The target is thioredoxin from Harpellales.

Target sequence: MSKLVAVNSVEEFHKVVNEGELVVVDFYAKWCGPCRLMMPKVEKFSKEFDTVKFIKVDVDENETIASSVGISAMPTFKFYKGGNIIDEVVGVNPGQLKTKIIEYMD

Starting nanobody, numbered sequentially along its chain: EVQLQESGGGLVQAGGSLRLSCAASGSNINLYQMGWYRQAPGKQREVVAVISSVGDTVYVDSVKGRFTISRDNAKNTVYLQMNSLKPEDTAVYYCNVEKLRRGGRDEWGKGTLVTVSS

Computed backbone of the complex, before any changes:
């Protein structure tokens, strides 16, 4: 089962990213081809790295979240730890994404 | 600004191979993520493969193992090698520059028709 969870409200988003442990956030749009290709990769990572929280945020359905985080390109993967953005990966870079998950998960 | 021209489409029997080319002009593509899409009659355009500026590739599951996207930055060209073609691969194939920006327009080629006969 995929552990990639959709988040659709500002309140839910802030609760999740403030949990203290590593959260990987997939900012995507339904029209975004690269986002669609990356989604299965992210789903696989969510099972492989089961101590890491994975969520996805549709930027068109969550404009307040996307604007407050400053999302200008898709897909954008933001790494949260202790409520703070500590890194990002932009575009189709699954190798870089995996490397950074491993780097930050401990 | 980038202009894209696809070529290499045609009629091929099932099990055959084709190599599509996407020649770019106007700007170097070396810093851009590039993609191949296809649109079958009566269907929405779907992503087939994407290649990052550093050569990472991702494919839709239906073509994985059969199609290979590649780039030759010196020739300002992107390729799609299509092997083991099936009738369901019949479509107009488009290349594009994946600009990745919200609200921005991707730059698209005019497309090249691939017809796979059974």
């Amino acid at each position: 089962m995929s552990k990639l969870v959709a988040v659709n409200s500002v309140e839910e988003f802030h609760k999740v990213v403030n949990e203290g442990e590593l959260v990987v956030v997939d900012f995507y749009a339904k029209w975004c081809g690269p986002c669609r290709l990356m989604m299965p990769k992210v789903e696989k990572f969510s099972k492989e790295f089961d101590t890491v929280k994975f969520i996805k945020v549709d930027v068109d359905e969550n404009e307040t979240i996307a604007s407050s985080v400053g999302i200008s390109a898709m897909p954008t993967f933001k790494f949260y730890k202790g409520g703070n953005i500590i890194d990002e990966v932009v575009g189709v870079n699954p190798g870089q994404l995996k490397t950074k998950i491993i780097e930050y998960m401990d | 600004e980038v202009q894209l021209q696809e070529s290499g489409g045609g009629l091929v029997q099932a099990g055959g191979s084709l190599r599509l080319s996407c020649a770019a002009s106007g700007s170097n593509i070396n810093l851009y993520q590039m993609g191949w899409y296809r649109q079958a009659p009566g269907k929405q355009r779907e992503v087939v493969a994407v290649i990052s500026s550093v050569g990472d590739t991702v494919y839709v599951d239906s073509v994985k193992g059969r199609f290979t996207i590649s780039r030759d930055n010196a020739k300002n060209t992107v390729y799609l090698q299509m092997n083991s073609l099936k009738p369901e691969d019949t479509a107009v194939y488009y290349c594009n520059v994946e600009k990745l920006r919200r609200g921005g327009r991707d730059e698209w080629g005019k497309g090249t028709l691939v017809t796979v006969s059974s």

Every structure and outcome described here was computed, and none rests on a binding measurement.

The first variant combined S52D and D56E in the binder's CDR2, and predicted affinity fell sharply. Ser52 had only grazed the target's Val92 and Asn93, while Asp56 had lain loosely against the stretch from Val92 to Gly95. The variant could not be placed reliably on the target. Extra negative charge and a longer acid may have suited this uncharged surface poorly, but neither change could be blamed alone. The starting design remained the template, the best design so far on which each new variant was built.

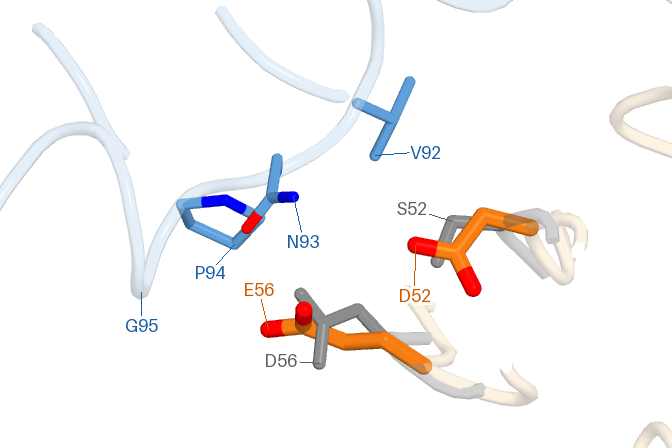
S52D and D56E beside target Val92, Asn93, Pro94 and Gly95, with old side chains in gray, new ones in orange and target residues in blue. In every panel, a dashed line is a polar contact in that particular model; the discussion ignores those that don't recur across predictions.

With Q33M in CDR1, predicted affinity rose. Gln33 had rested on the target's Val92 and hydrogen-bonded to its backbone. Methionine gave up that bond but stayed against Val92 and also reached target Pro34. Both are nonpolar, so a flexible hydrophobic chain touching the two was probably worth more than the amide's bond. Met33 entered the template.

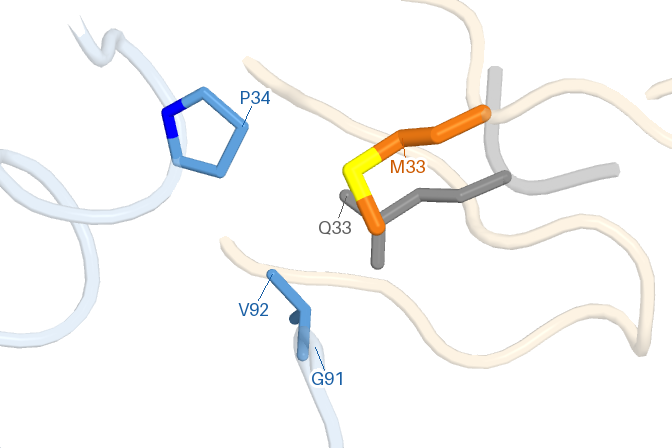
Q33M with target Pro34, Gly91 and Val92.

D56N in CDR2 and E98I in CDR3 came together and raised predicted affinity. Where Asp56 had brushed the target's Val92 and Asn93, Asn56 formed a hydrogen bond to the Val92 backbone and settled against Asn93. An amide can donate a hydrogen bond, which a charged carboxylate cannot. Ile98 lay on target Pro34 as Glu98 had, now without a charge beside the ring. Either change could have supplied the gain, and both were carried forward.

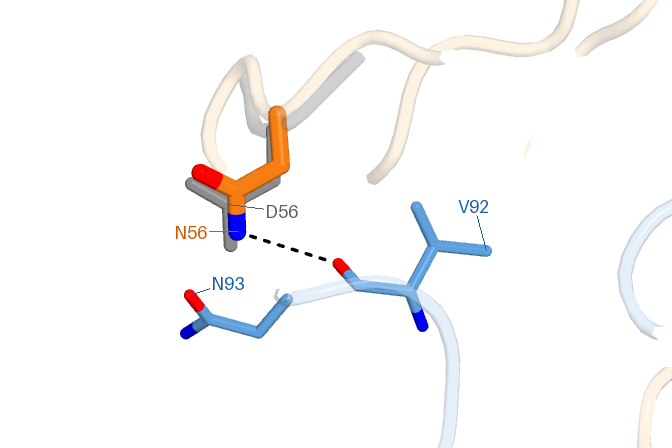
D56N with target Val92 and Asn93.

Predicted affinity fell with R102P in CDR3. Arg102 had lain against the target's Val59, Ser72 and Met74, with a hydrogen bond to the Ile71 backbone and a main-chain bond to Ser72. Proline kept only the contact with Ser72 and Met74. Its short ring and lack of a backbone NH plausibly explain the lost reach and bonds. The template kept arginine.

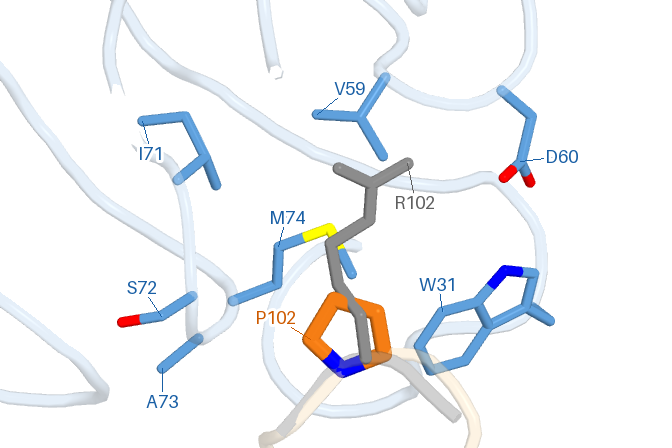
R102P with target Trp31, Val59, Asp60, Ile71, Ser72, Ala73 and Met74.

V50M, in CDR2, brought a steep fall in predicted affinity. Val50 had nestled against the target's Leu37 and Val92, whereas the methionine variant had no dependable binding arrangement. Since both side chains are hydrophobic, the likely problem was fitting a longer one into the space. Val50 stayed.

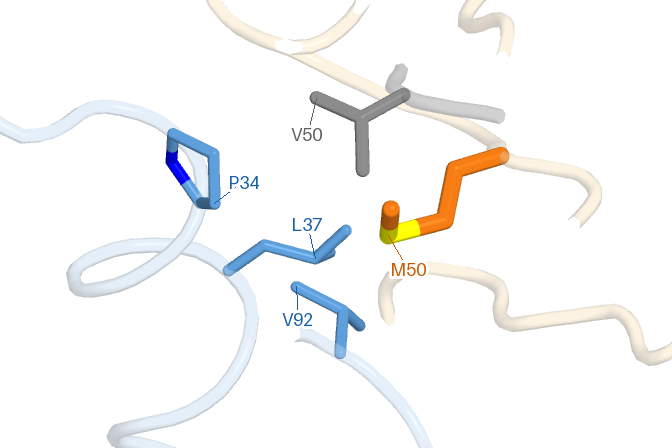
V50M with target Pro34, Leu37 and Val92.

The pairing of V58E in CDR2 with I98L in CDR3 lowered predicted affinity greatly. Val58 had sat among the target's Leu37, Lys41, Val92 and Pro94, and Ile98 on Pro34, but the variant's position on the target was uncertain. Even with Lys41 nearby, a glutamate in such nonpolar surroundings seemed the likelier cause, although a contribution from the leucine could not be excluded. Neither change was kept.

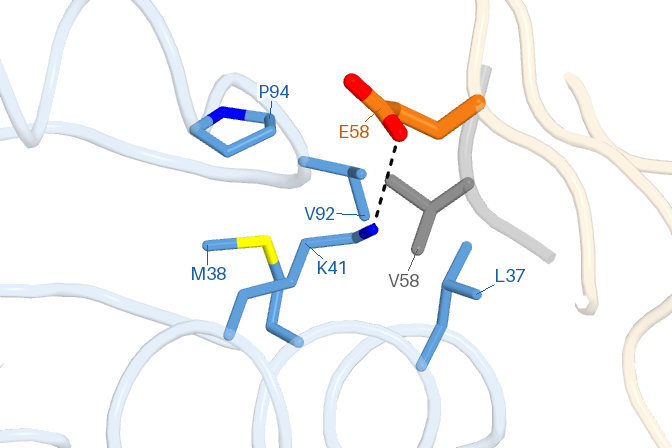
V58E with target Leu37, Met38, Lys41, Val92 and Pro94.

After L100T in CDR3, predicted affinity rose. Threonine preserved the main-chain hydrogen bond to the target's Met74 but lost the leucine's contact with Pro34. Elsewhere, binder Val50 came to rest on Pro34, Asn56 on Val92 and framework Val60 on Leu37, while Arg102 lost its main-chain bond to Ser72. The smaller side chain may have let the rest of the binder settle closer to the hydrophobic surface. Thr100 joined the template.

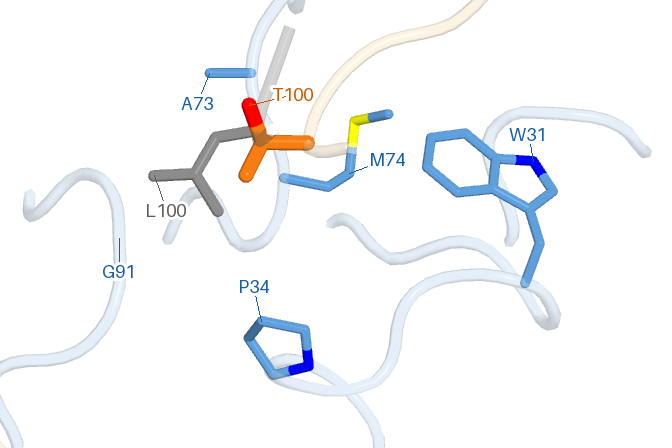
L100T with target Trp31, Pro34, Ala73, Met74 and Gly91.

V50W sent predicted affinity far down. The binder's Val50 was by then touching the target's Pro34, Leu37 and Val92, and with tryptophan there no convincing complex emerged. Taken with the methionine result, this suggested a snug site with room for valine but not for much larger side chains. The template was unchanged.

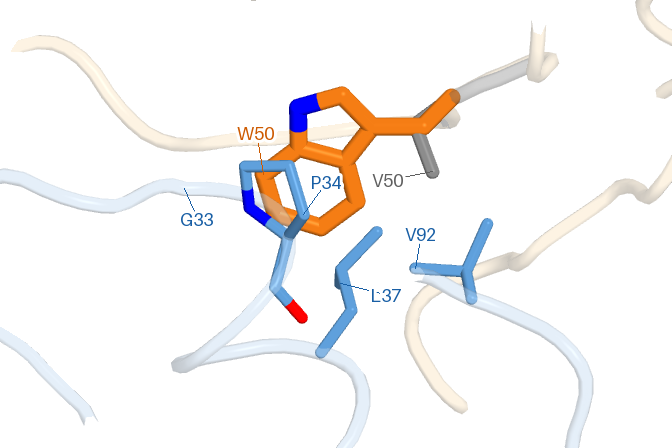
V50W laid onto the template's pose, with target Gly33, Pro34, Leu37 and Val92.

Predicted affinity dropped when K99I was made in CDR3. Lys99 had lain against the target's Trp31, which isoleucine scarcely reached. Binder Thr100 and Arg102 gained contact with Met74, but the contacts of Val50 with Pro34, Asn56 with Val92 and Val60 with Leu37 disappeared. A long, positively charged chain can lie along an aromatic ring and attract its electrons, and a short branched one was probably a poor substitute. The change was discarded.

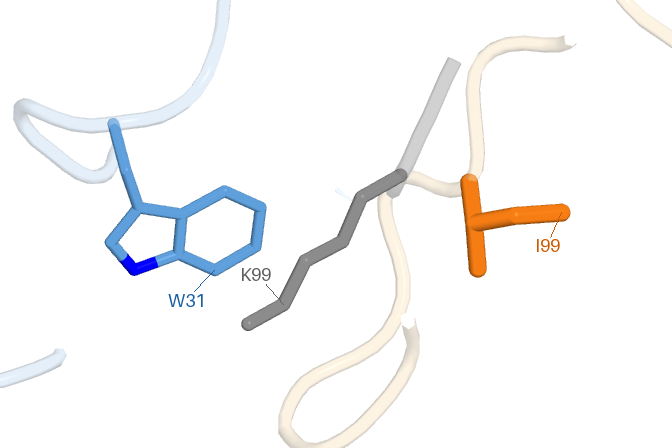
K99I with target Trp31.

Y59R in CDR2 left predicted affinity about level. Tyrosine and arginine alike only skimmed the target's Leu37, so this side chain apparently mattered little to the interface. The template retained Tyr59.

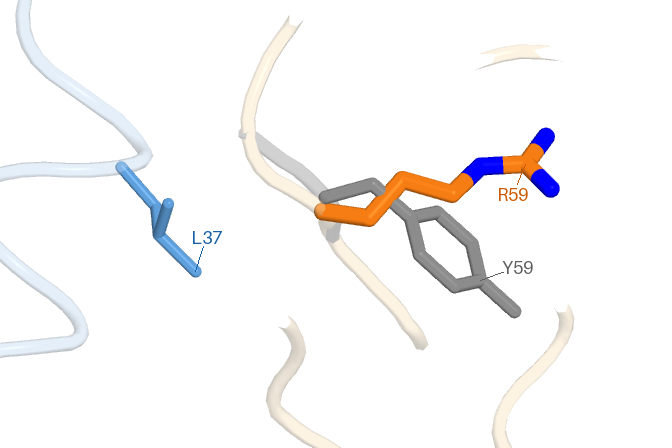
Y59R with target Leu37.

K99R produced a rise in predicted affinity. Arginine lay against the target's Trp31 just as lysine had, so the contacts alone did not explain the gain. Its flat guanidinium group may stack better on the indole ring, a reading that also fitted the decline with isoleucine. Arg99 became part of the template.

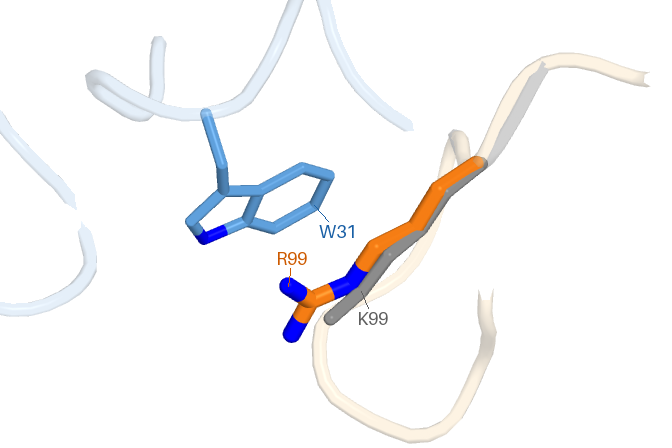
K99R with target Trp31.

On making M33I, predicted affinity fell. Met33 had touched both Pro34 and Val92 of the target, while isoleucine held no lasting contact, and binder Val50 and Asn56 also lost their contact with Val92. Glutamine and methionine had both reached Val92, which suggested that this position needed length and flexibility, with hydrophobicity helping only once the side chain could reach. Methionine was retained.

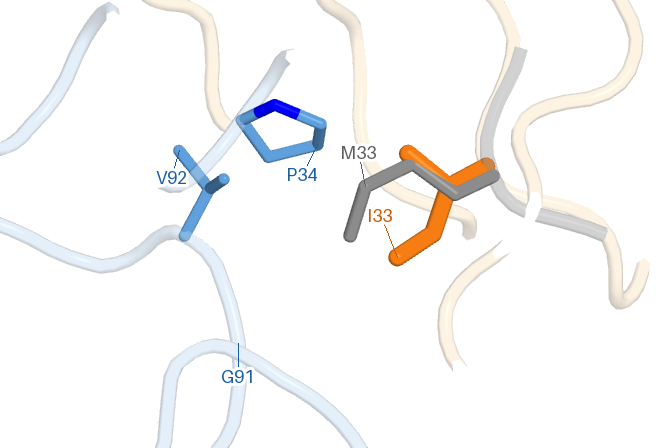
M33I with target Pro34, Gly91 and Val92.

Predicted affinity hardly moved with I98T. Threonine rested on the target's Pro34 as isoleucine had, although binder Arg102 lost a contact it had by then made with Trp31. Both side chains branch close to the backbone, and that shared shape may have been enough without a fully hydrophobic surface. Ile98 stayed in the template.

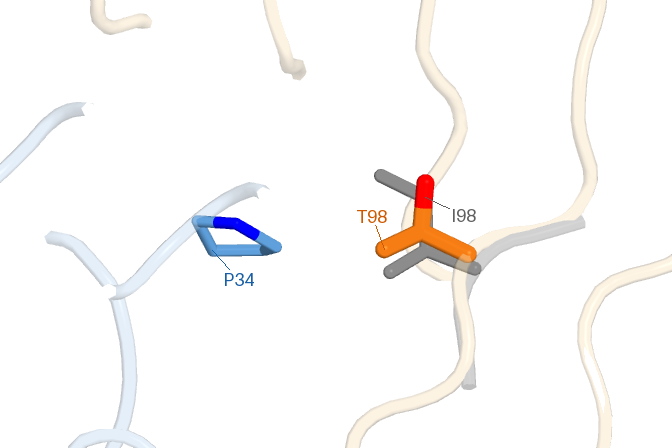
I98T with target Pro34.

N28S in CDR1 made no appreciable difference to predicted affinity. Neither asparagine nor serine kept up any contact with the target, consistent with a position outside the interface. The change was not adopted.

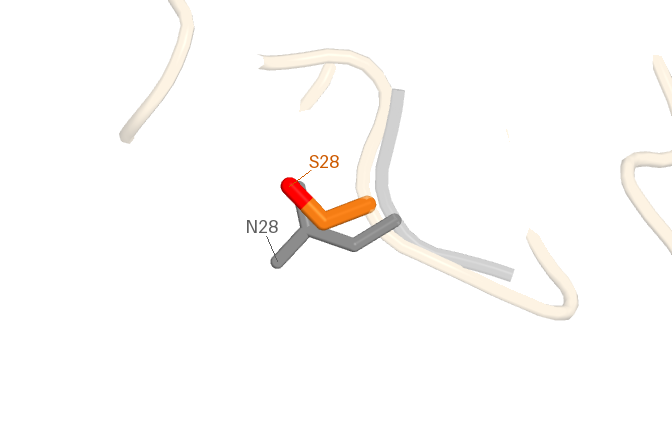
N28S, with no target residue near enough to be drawn.

Y59R was tried again, now on the template carrying Arg99, and predicted affinity held roughly steady. Both side chains again just brushed the target's Leu37. Framework Lys64 was no longer close to the like charge of target Lys41, but binder Arg102 lost its contact with Trp31. These shifts may have offset each other or simply been minor, and tyrosine remained.

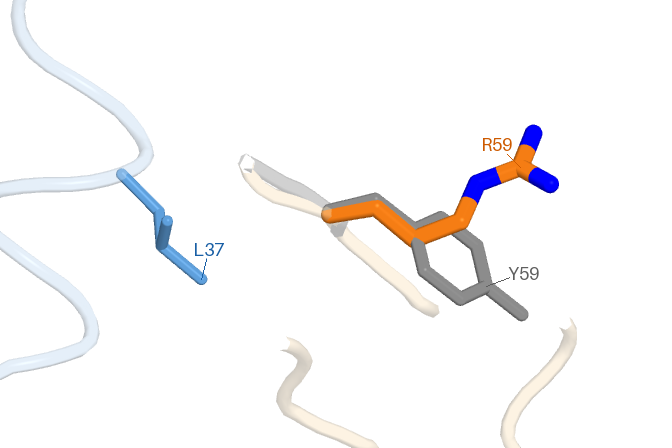
Y59R with target Leu37.

With R101G in CDR3, predicted affinity fell a long way. Arg101 had lain along the target's Ser72 and Ala73, whereas glycine made only glancing contact with them and with Trp31. Neighbouring Arg102 also came off Trp31. Removing the side chain took away contact surface and probably made the loop more flexible, so that it was costlier to hold in place. Arg101 was kept.

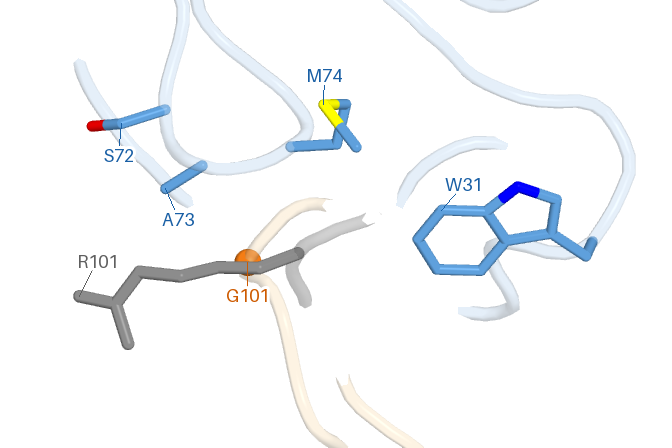
R101G with target Trp31, Ser72, Ala73 and Met74.

The best design overall was the template reached with K99R, which carried Q33M, D56N, E98I, K99R and L100T. Its predicted affinity was far above that of the starting design, and its interface was modelled with confidence.

Final sequence: EVQLQESGGGLVQAGGSLRLSCAASGSNINLYMMGWYRQAPGKQREVVAVISSVGNTVYVDSVKGRFTISRDNAKNTVYLQMNSLKPEDTAVYYCNVIRTRRGGRDEWGKGTLVTVSS

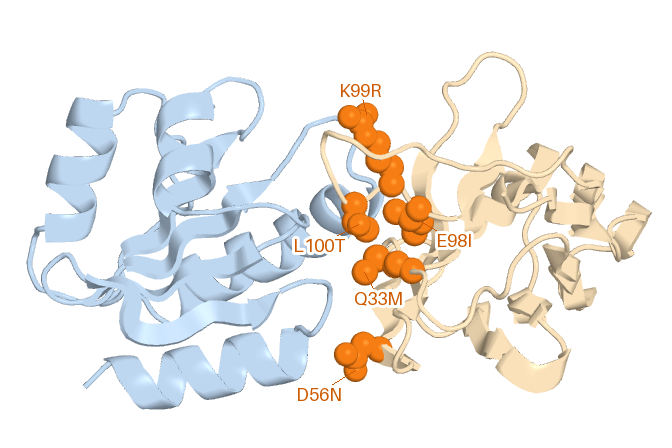
The whole final complex, with the target in pale blue, the binder in pale orange and side chains that differ from the start as orange spheres.

On this target, the predictions favored a close, largely nonpolar fit over Pro34, Leu37, Val92 and Pro94. Binder position 33 did best with a long, flexible methionine and position 50 with a compact valine, supported by valines at 47, 58 and 60. Position 98 accepted either isoleucine or threonine against Pro34. Asn56 offered a neutral hydrogen-bond donor to the Val92 backbone, though its benefit was never separated from that of Ile98.

Along the target's Trp31 and the loop from Ser72 to Met74, the predictions favored long side chains around a small one. Binder Arg99 lay on Trp31, Thr100 bonded through its main chain to Met74, and Arg101 covered Ser72 and Ala73. In the final model, Arg102 touched target Trp31 and Val59 and formed a salt bridge with Glu63. Binder positions 28 and 59 tolerated the substitutions tried.

The predictions disfavored larger side chains at binder position 50, isoleucine at 33 or 99, glycine at 101 and proline at 102. They also weighed against acidic changes in CDR2 near the target's Val92 and Pro94, with the caution that those were only tested in variants carrying paired changes.